Nanobody mutants against a bacterial DUF1540 domain-containing protein

The site on this bacterial DUF1540 domain-containing protein posed a mixed chemical problem. Its strands and loops presented aromatic rings, charges of both signs and exposed backbone, so a binder had to cover nonpolar surface while finding partners for the polar groups it shielded from water.

Target sequence: MDKPMVKIASCNVTDCSYNKHNSCHTMAITVGGPGDTCPNCDTYMHSNQKGGVMDVQGGIGACKVENCSYNQSLECTAQSVDVGVHESHPDCFTYKPK

Starting nanobody: QVQLVESGGGSAQPGGSLRLSCAVSGSIGDVNNLGWFRQAPGKQRELVARIIEAYDIINYADSVKGRFTISRDNGWNTVYLQSNSLKPEDSAVYYCNVVLDSYDGTYNERYWGQGTQVTVSS

Backbone model:
């Protein structure tokens, strides 16, 4: 592992099946989706099942938000990322428009 | 170098109030978000309240909504947490946190204070 995955430092989307104690416990998320103009967490899941792995801190797998200053080659270059609720959906708050 | 110094912690009775302050010094760049986290013994650190600059919104943990208020001064030099209607479960070390963007948005940095203890007697 030459370059560590960018980690999600905090996430207050507490109804997500992967969230426990303001931490994301899925391996990686995707930010942005087809047709989206918002930097949404595309991995958000609300389910009857709790998911994830308790000893995992989730990271950014891919970023589709091309106008973000932290997006280089569709990968995130930030040191860490914060996720939270904006207008009733989970967004990457680290997003910074060019 | 940015430094964060918390103050205003201490002991309170149930139903009481404390006002926490976080003095931010050093070269303050473009603020992405800032706020307060807390950690009780044997528990994971959790968000209490934060201000998201780009969205002009405030996030509160469900457990403190309506009781705690985050604010800041005009120069981003001090961040406050007004903690009202305190309960024993609010006892924790409270940490100030600031996330700064570089001016060109090519990297970010996260800073933590040393923490201030809040103890609410039962």
């Amino acid at each position: 592992m030459d370059k560590p995955m960018v980690k999600i430092a905090s996430c207050n989307v507490t109804d997500c099946s992967y969230n426990k104690h303001n931490s994301c416990h899925t391996m990686a998320i995707t930010v942005g989706g087809p047709g989206d103009t918002c930097p949404n967490c595309d991995t958000y899941m609300h389910s009857n099942q709790k998911g994830g792995v308790m000893d995992v801190q989730g990271g950014i797998g891919a970023c589709k938000v091309e106008n973000c200053s932290y997006n280089q080659s569709l990968e995130c270059t930030a040191q860490s990322v914060d996720v939270g609720v904006h207008e009733s959906h989970p967004d990457c708050f680290t997003y910074k428009p060019k | 170098q940015v430094q964060l110094v918390e103050s205003g912690g201490g002991s309170a009775q149930p139903g009481g109030s404390l006002r926490l302050s976080c003095a931010v010094s050093g070269s303050i760049g473009d603020v992405n978000n800032l706020g307060w986290f807390r950690q009780a013994p044997g528990k994971q650190r959790e968000l209490v309240a934060r201000i998201i600059e780009a969205y002009d919104i405030i996030n509160y943990a469900d457990s403190v909504k309506g009781r705690f208020t985050i604010s800041r001064d005009n120069g981003w030099n001090t961040v406050y947490l007004q903690s009202n209607s305190l309960k024993p479960e609010d006892s924790a070390v409270y940490y100030c946190n600031v996330v700064l963007d570089s001016y060109d948005g090519t990297y970010n940095e996260r800073y933590w204070g040393q923490g201030t203890q809040v103890t609410v007697s039962s």

Residues were numbered sequentially along each chain, not by an antibody scheme. All structures and binding effects were computed and would need confirming by experiment.

The first mutant had histidine in place of Arg50 in CDR2, with serine in place of Thr106 and threonine in place of Tyr107 in CDR3. Arg50 had formed a salt bridge with target Asp82, hydrogen-bonded to Ser10 and the Val83 backbone, and rested against Phe93. Thr106 had grazed target Tyr70 and Thr77, and the Tyr107 backbone had bonded to Tyr70. The calculation showed no preference, so the start remained the working design. His50 merely touched Asp82, while Ser106 bonded to Thr77, and Thr107 to the Thr77 and Gln79 backbone. These gains may have offset the arginine's loss.

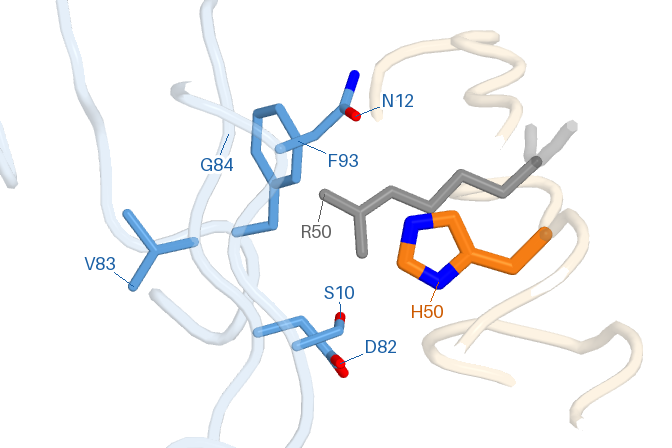
Histidine in place of Arg50 near target Ser10, Asp82 and Phe93, with the old side chain gray, the new one orange and target residues blue. Here and below, any dashes link polar atoms that lie close in one sampled model; the text goes by what most predictions agree on, which may be fewer bonds.

Next came tyrosine in place of Asn32 in CDR1, with histidine in place of Tyr103 and leucine in place of Arg110 in CDR3. Asn32 had bonded to the target's Phe93 backbone, Tyr103 had lacked a steady partner, and Arg110 had bonded to target Ser80 and paired with Asp82. This mutant was strongly disfavored, and no reliable complex emerged. Leucine cannot supply arginine's charge, a plausible cause, though not an isolated one.

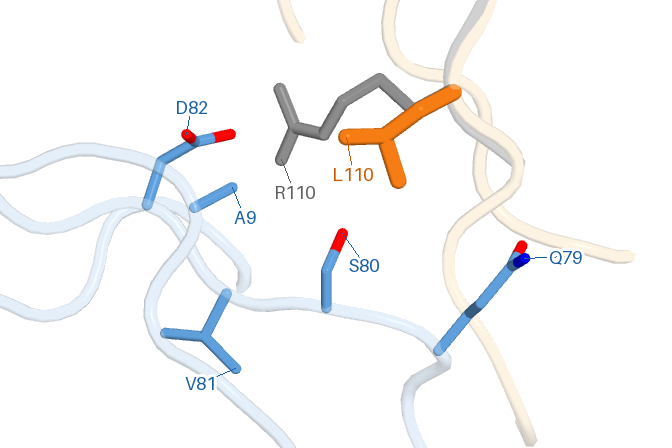
Leucine in place of Arg110, overlaid on the working design's pose, near target Ser80 and Asp82.

Leucine in place of Ile57 in CDR2 was combined with threonine in place of Tyr107 and tyrosine in place of Glu109. Ile57 had lain against target His86 and Phe93, the Tyr107 backbone had bonded to Tyr70, and Glu109 had brushed Gln79. The calculation favored the mutant, which became the working design. The new residues made the same contacts as the old, leaving the gain unexplained.

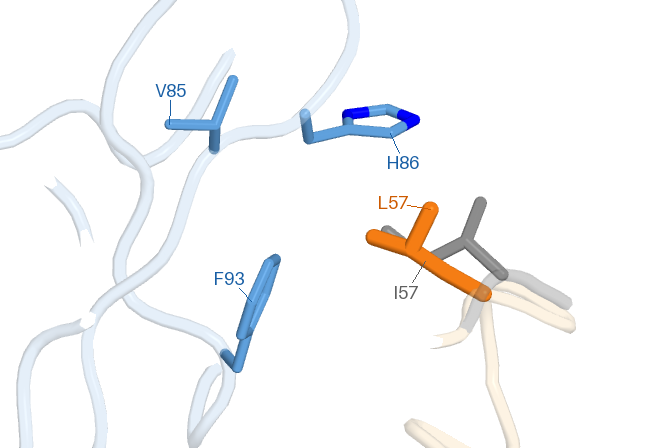
Leucine in place of Ile57 beside target Val85, His86 and Phe93.

Another mutant carried threonine in place of Ile52 and phenylalanine in place of Tyr55 in CDR2, plus tryptophan in place of Arg110. Ile52 had touched target Phe93, Tyr55 had met His86 and Phe93, and Arg110 had engaged Ala9, Ser80 and Asp82. It was heavily disfavored and could not be placed with confidence. Losing the salt bridge, or setting a hydroxyl against the Phe93 ring, may have been responsible.

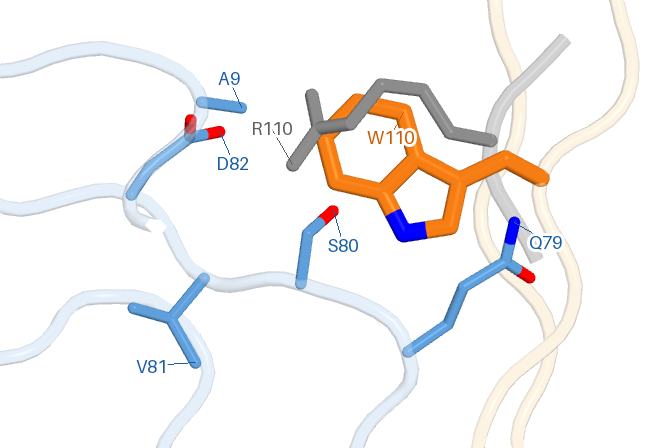
Tryptophan in place of Arg110 near target Ala9, Ser80 and Asp82.

Threonine in place of Asn108 was tried alone. This CDR3 asparagine had rested on target Tyr70 and Ala78 and bonded to the backbone of Gln79 and Ser80. The mutation was favored and carried forward. Thr108 kept those contacts except the Ser80 bond. Its neighbors Thr107 and Arg110 gained hydrogen bonds to target Gln79, although Thr107 lost its bond to Tyr70, and binder Asn32 settled against target Thr94. Threonine's branched side chain suits extended backbones and may have aligned CDR3 with the target loop.

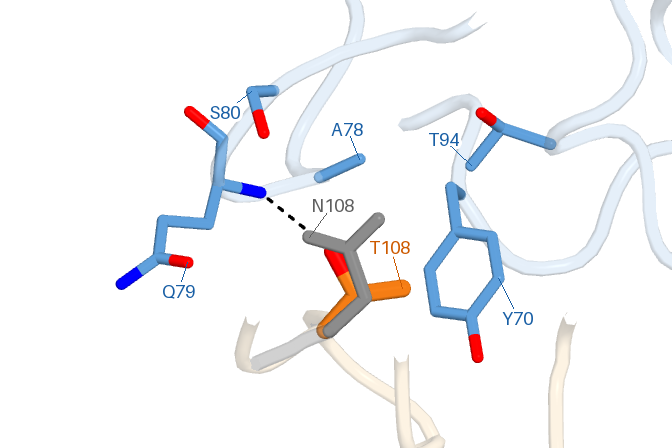
Threonine in place of Asn108 among target Tyr70, Ala78, Gln79 and Ser80.

Phenylalanine in place of Tyr55 was then tested by itself. The tyrosine had nestled among target Pro39, His86, Asp91 and Phe93, bonding to Asp91 and the Cys92 backbone. The calculation was indifferent, and the working design stood. Phe55 gave up the hydrogen bonds but kept the packing and reached target Tyr95, while binder Arg50 and Thr107 gained bonds to target Asn12 and Tyr70, respectively. The hydroxyl appeared dispensable.

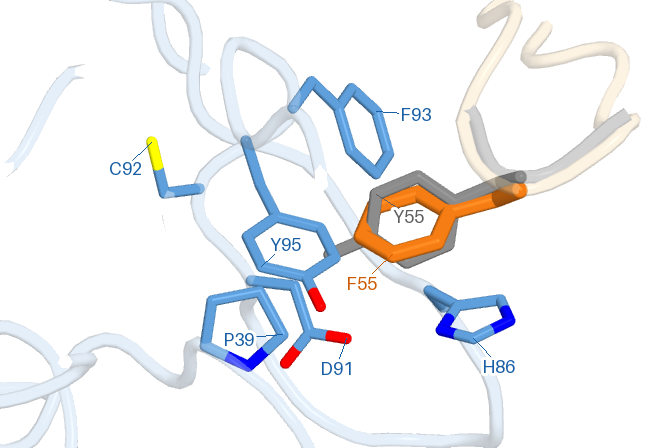
Phenylalanine in place of Tyr55 among target Pro39, His86, Asp91, Phe93 and Tyr95.

Valine in place of Asp101 changed a CDR3 residue that had hydrogen-bonded to target Tyr70 and formed a salt bridge with Lys96. The calculation disfavored it sharply and found no dependable binding arrangement. Valine is similar in size but can make neither interaction, which suggested that the carboxylate anchored this loop.

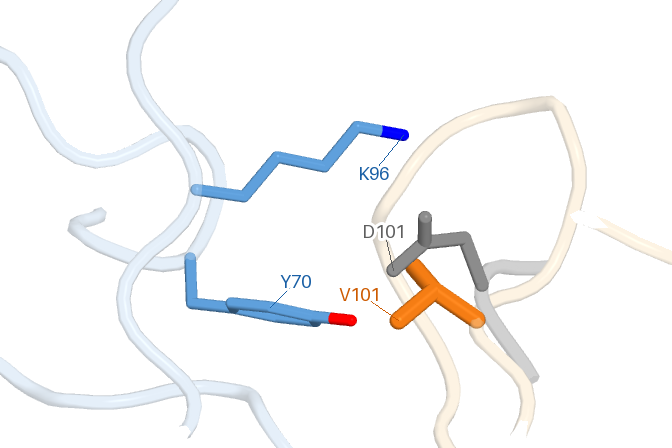
Valine in place of Asp101 beside target Tyr70 and Lys96.

Serine in place of Thr106 removed a methyl group from a residue whose backbone had bonded to target Thr77. The mutant was neither favored nor disfavored and was not kept. The bond persisted, presumably because it required little of the side chain.

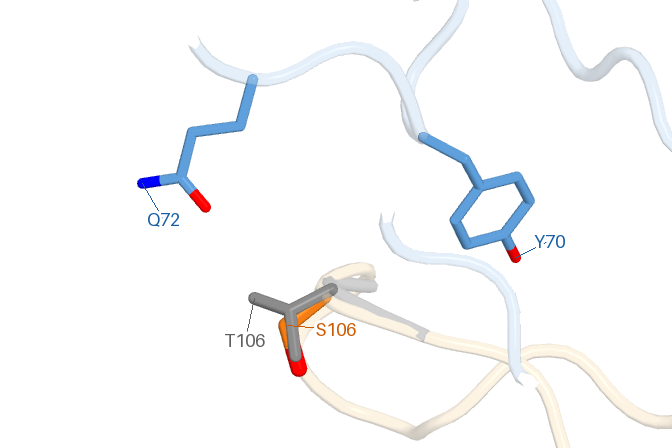
Serine in place of Thr106 near target Tyr70 and Gln72.

A CDR2 mutant had valine in place of Ile52, phenylalanine in place of Tyr55 and asparagine in place of Asp56. Ile52 had touched target Phe93, Tyr55 had packed there and bonded to Asp91 and Cys92, and Asp56 had made no lasting contact. Favored by the calculation, this became the working design. Val52 stayed on Phe93, Phe55 exchanged its hydrogen bonds for contact with Tyr95, and Asn56 remained free. Binder Arg50 packed against target Asp82 but lost its Val83 bond, and Thr107 regained target Tyr70. Since Phe55 alone had been neutral, the gain probably involved the smaller valine, the removed charge or the combination.

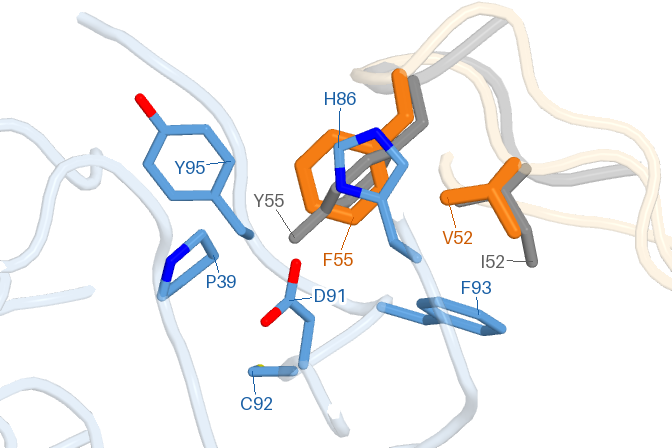
Phenylalanine in place of Tyr55 and valine in place of Ile52 near target His86, Phe93 and Tyr95.

Threonine in place of Phe55 replaced the ring lying against target Pro39, His86, Asp91, Phe93 and Tyr95. It was disfavored by a wide margin. Thr55 found no steady partner, and binder Asp30, Ala54 and Thr107 lost their respective links to target Lys96, Tyr95 and Tyr70. Threonine was probably too short to cover a patch that either aromatic residue could span.

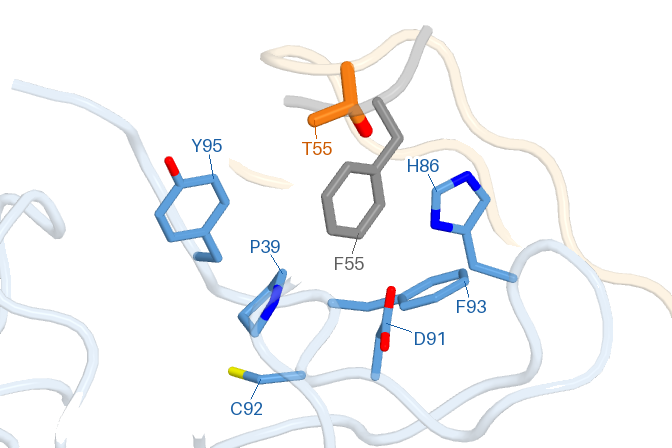
Threonine in place of Phe55 near target Pro39, His86, Phe93 and Tyr95.

Leucine in place of Asn32 and proline in place of Asn33 accompanied glutamine in place of Thr108. The asparagines had bonded to the target's Thr94 backbone and Asp82, respectively, and Thr108 had contacted Tyr70, Ala78 and Gln79. The calculation strongly disfavored the set. Gln108 retained those partners, but Leu32 only skimmed target Tyr70, Pro33 had no stable contact, and binder Asp30 lost its salt bridge. Disengagement of CDR1 seemed a likely contributor.

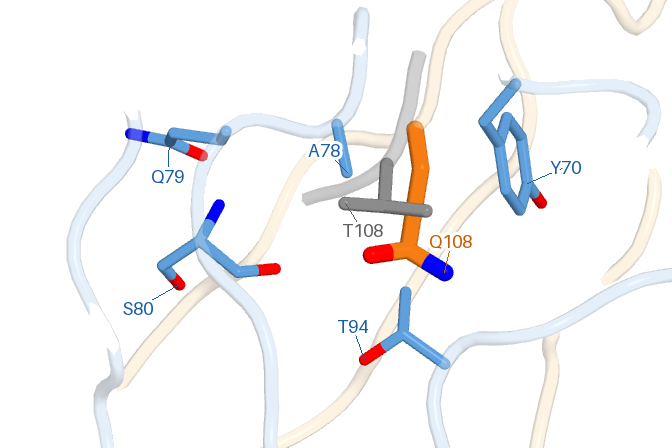
Glutamine in place of Thr108 beside target Tyr70, Ala78 and Gln79.

The next mutant had asparagine in place of Asp30, arginine in place of Thr106 and proline in place of Arg110. Asp30 had paired with target Lys96, Thr106 had bonded to Thr77, and Arg110 had held Gln79, Ser80 and Asp82. It was heavily disfavored. Arg106 kept the backbone bond, but Asn30 scarcely reached Lys96 and Pro110 only leaned on Gln79. Framework residues Phe37 and Leu47 also lost contacts with target Ser10 and Asn22. Removing the salt bridges probably hurt, as may proline's lack of a backbone NH.

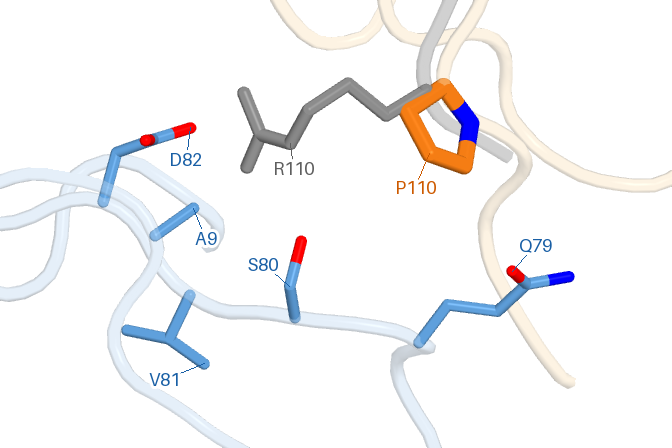
Proline in place of Arg110 near target Gln79, Ser80 and Asp82.

Alanine in place of Asn32, valine in place of Asp101 and tryptophan in place of Thr107 came together. Asn32 had contacted target Thr94, Asp101 had held Tyr70 and Lys96, and Thr107 had bonded to Tyr70, Thr77 and Gln79. The calculation disfavored this mutant greatly, leaving its position uncertain. Val101 had done as much alone, so little could be inferred about the other mutations.

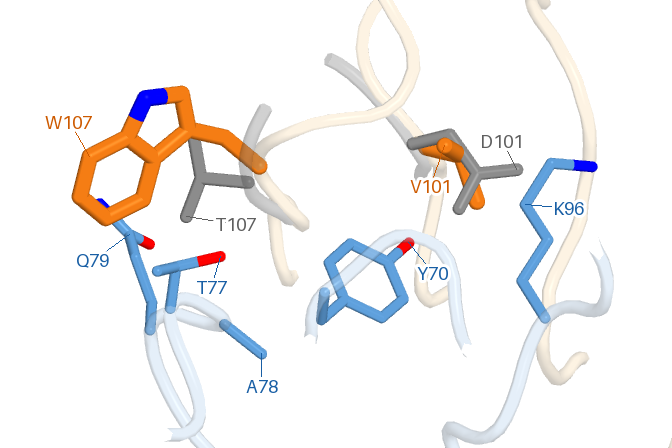
Tryptophan in place of Thr107 and valine in place of Asp101 near target Tyr70, Thr77, Gln79 and Lys96.

Isoleucine in place of Asn32 was joined by glycine in place of Thr108 and aspartate in place of Tyr109. Asn32 had bonded to target Thr94, Thr108 had sat on Tyr70 and Ala78 while bonding to Gln79, and Tyr109 had grazed Gln79. The mutant was disfavored. Ile32 packed against target Tyr70, Thr94 and Lys96 without the hydrogen bond, Gly108 had only a backbone bond to Gln79, and Asp109 stayed peripheral. Glycine's flexibility and lost packing may have contributed.

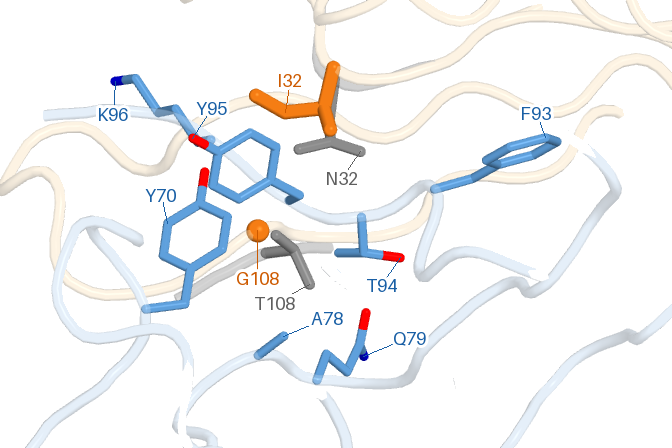
Isoleucine in place of Asn32 and glycine in place of Thr108 near target Tyr70, Ala78 and Thr94.

Another mutant had aspartate in place of Asn32, aspartate in place of Asn59 in CDR2 and phenylalanine in place of Tyr109. Asn32 had bonded to target Thr94, Asn59 had bonded to Asn12 and touched Phe93, and Tyr109 had brushed Gln79. It was sharply disfavored, with no trustworthy complex. Aspartate keeps asparagine's shape but trades a hydrogen-bond donor for a charge, which may have been costly to bury against neutral partners.

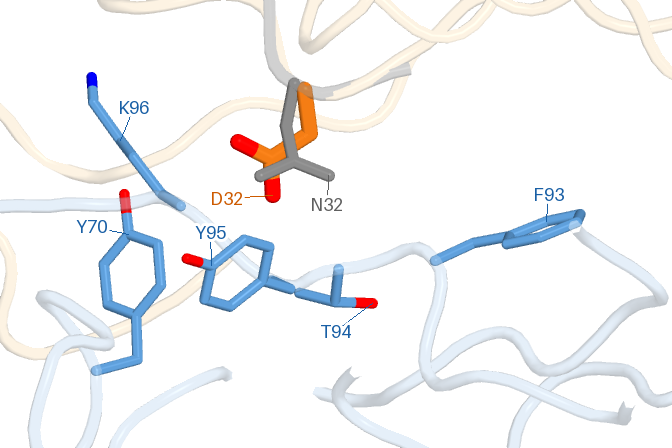
Aspartate in place of Asn32, overlaid on the working design's pose, near target Phe93, Thr94 and Lys96.

Isoleucine in place of Ala54, phenylalanine in place of Gly105 and leucine in place of Thr106 added nonpolar bulk to CDR2 and CDR3. Ala54 had touched target Tyr95, Gly105 had skimmed Ser69 and Tyr70, and Thr106 had bonded to Thr77. The calculation favored neither design, and the mutations were dropped. Ile54 extended to target Pro97, Phe105 met Lys96, and Leu106 kept the backbone bond. Polar contacts shifted, including loss of binder Asp30's salt bridge, perhaps cancelling the added packing.

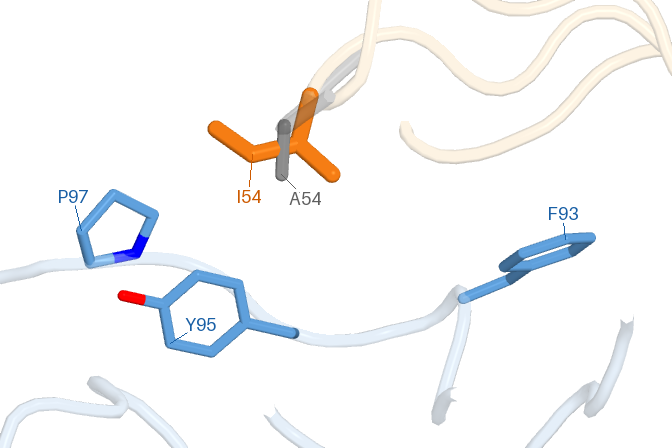
Isoleucine in place of Ala54 beside target Phe93, Tyr95 and Pro97.

Aspartate in place of Thr108 put a charge where threonine had rested on target Tyr70 and Ala78 and bonded to Gln79. The calculation disfavored it. Asp108 kept these contacts, but binder Thr107 and Arg110 lost their bonds to target Gln79. Those bonds had also been absent with the similarly shaped Asn108, supporting the inference that threonine helped position its neighbors.

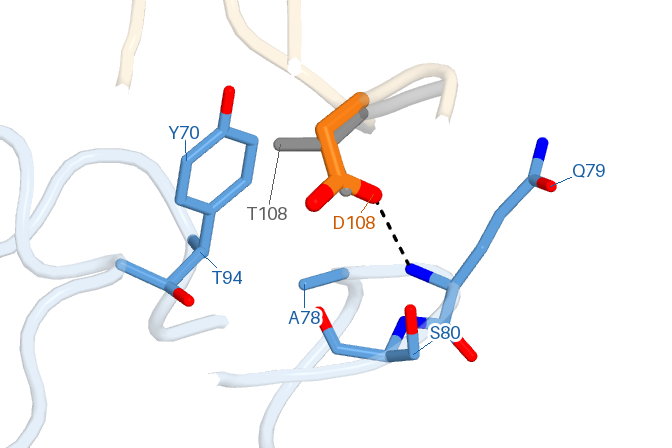
Aspartate in place of Thr108 among target Tyr70, Ala78 and Gln79.

Asparagine in place of Asp30 and leucine in place of Asn32 were combined with aspartate in place of Thr108. Asp30 had paired with target Lys96, Asn32 had bonded to Thr94, and Thr108 had contacted Tyr70, Ala78 and Gln79. The combination was strongly disfavored. Asn30 lost steady contact, Leu32 lay against Tyr70 and Lys96, and Asp108 left Tyr70 while its neighbors again lost their Gln79 bonds. The penalty exceeded that of Asp108 alone, suggesting an added cost from CDR1's lost polar contacts.

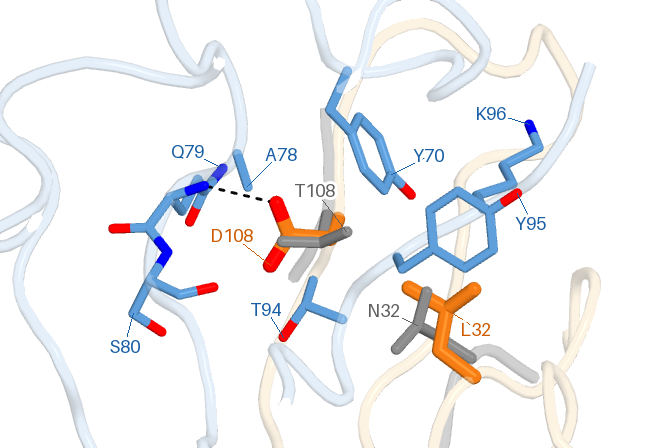
Aspartate in place of Thr108 and leucine in place of Asn32 near target Tyr70, Gln79, Thr94 and Lys96.

The best design carried Val52, Phe55, Asn56, Leu57, Thr107, Thr108 and Tyr109. The calculation favored it greatly over the start and modelled its interface with confidence.

Final sequence: QVQLVESGGGSAQPGGSLRLSCAVSGSIGDVNNLGWFRQAPGKQRELVARIVEAFNLINYADSVKGRFTISRDNGWNTVYLQSNSLKPEDSAVYYCNVVLDSYDGTTTYRYWGQGTQVTVSS

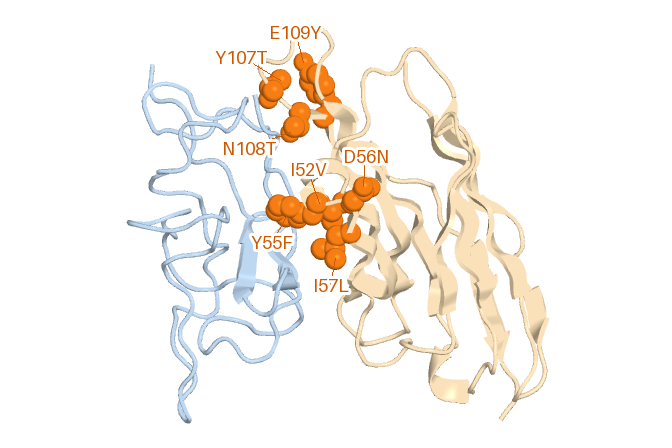
The final complex, with the target pale blue, the binder pale orange and side chains that differ from the start as orange spheres.

Overall, the predictions favored an aromatic ring at binder position 55 against target His86 and Phe93, with aliphatic residues at 52 and 57 alongside. In CDR3 they favored aspartate at 101, facing target Tyr70 and Lys96, and threonine at 108 beside the target's Gln79 loop. Evidence from combined mutations, and so less certain, supported keeping Arg110 opposite target Asp82, and Asp30, Asn32 and Asn33 in CDR1. Binder position 106, which bonded through its backbone, appeared tolerant. The changes to avoid, by prediction, were trading the ring at 55 for a small polar residue, putting an acid at 108, and swapping the charged or hydrogen-bonding side chains at 32, 101 and 110 for nonpolar ones.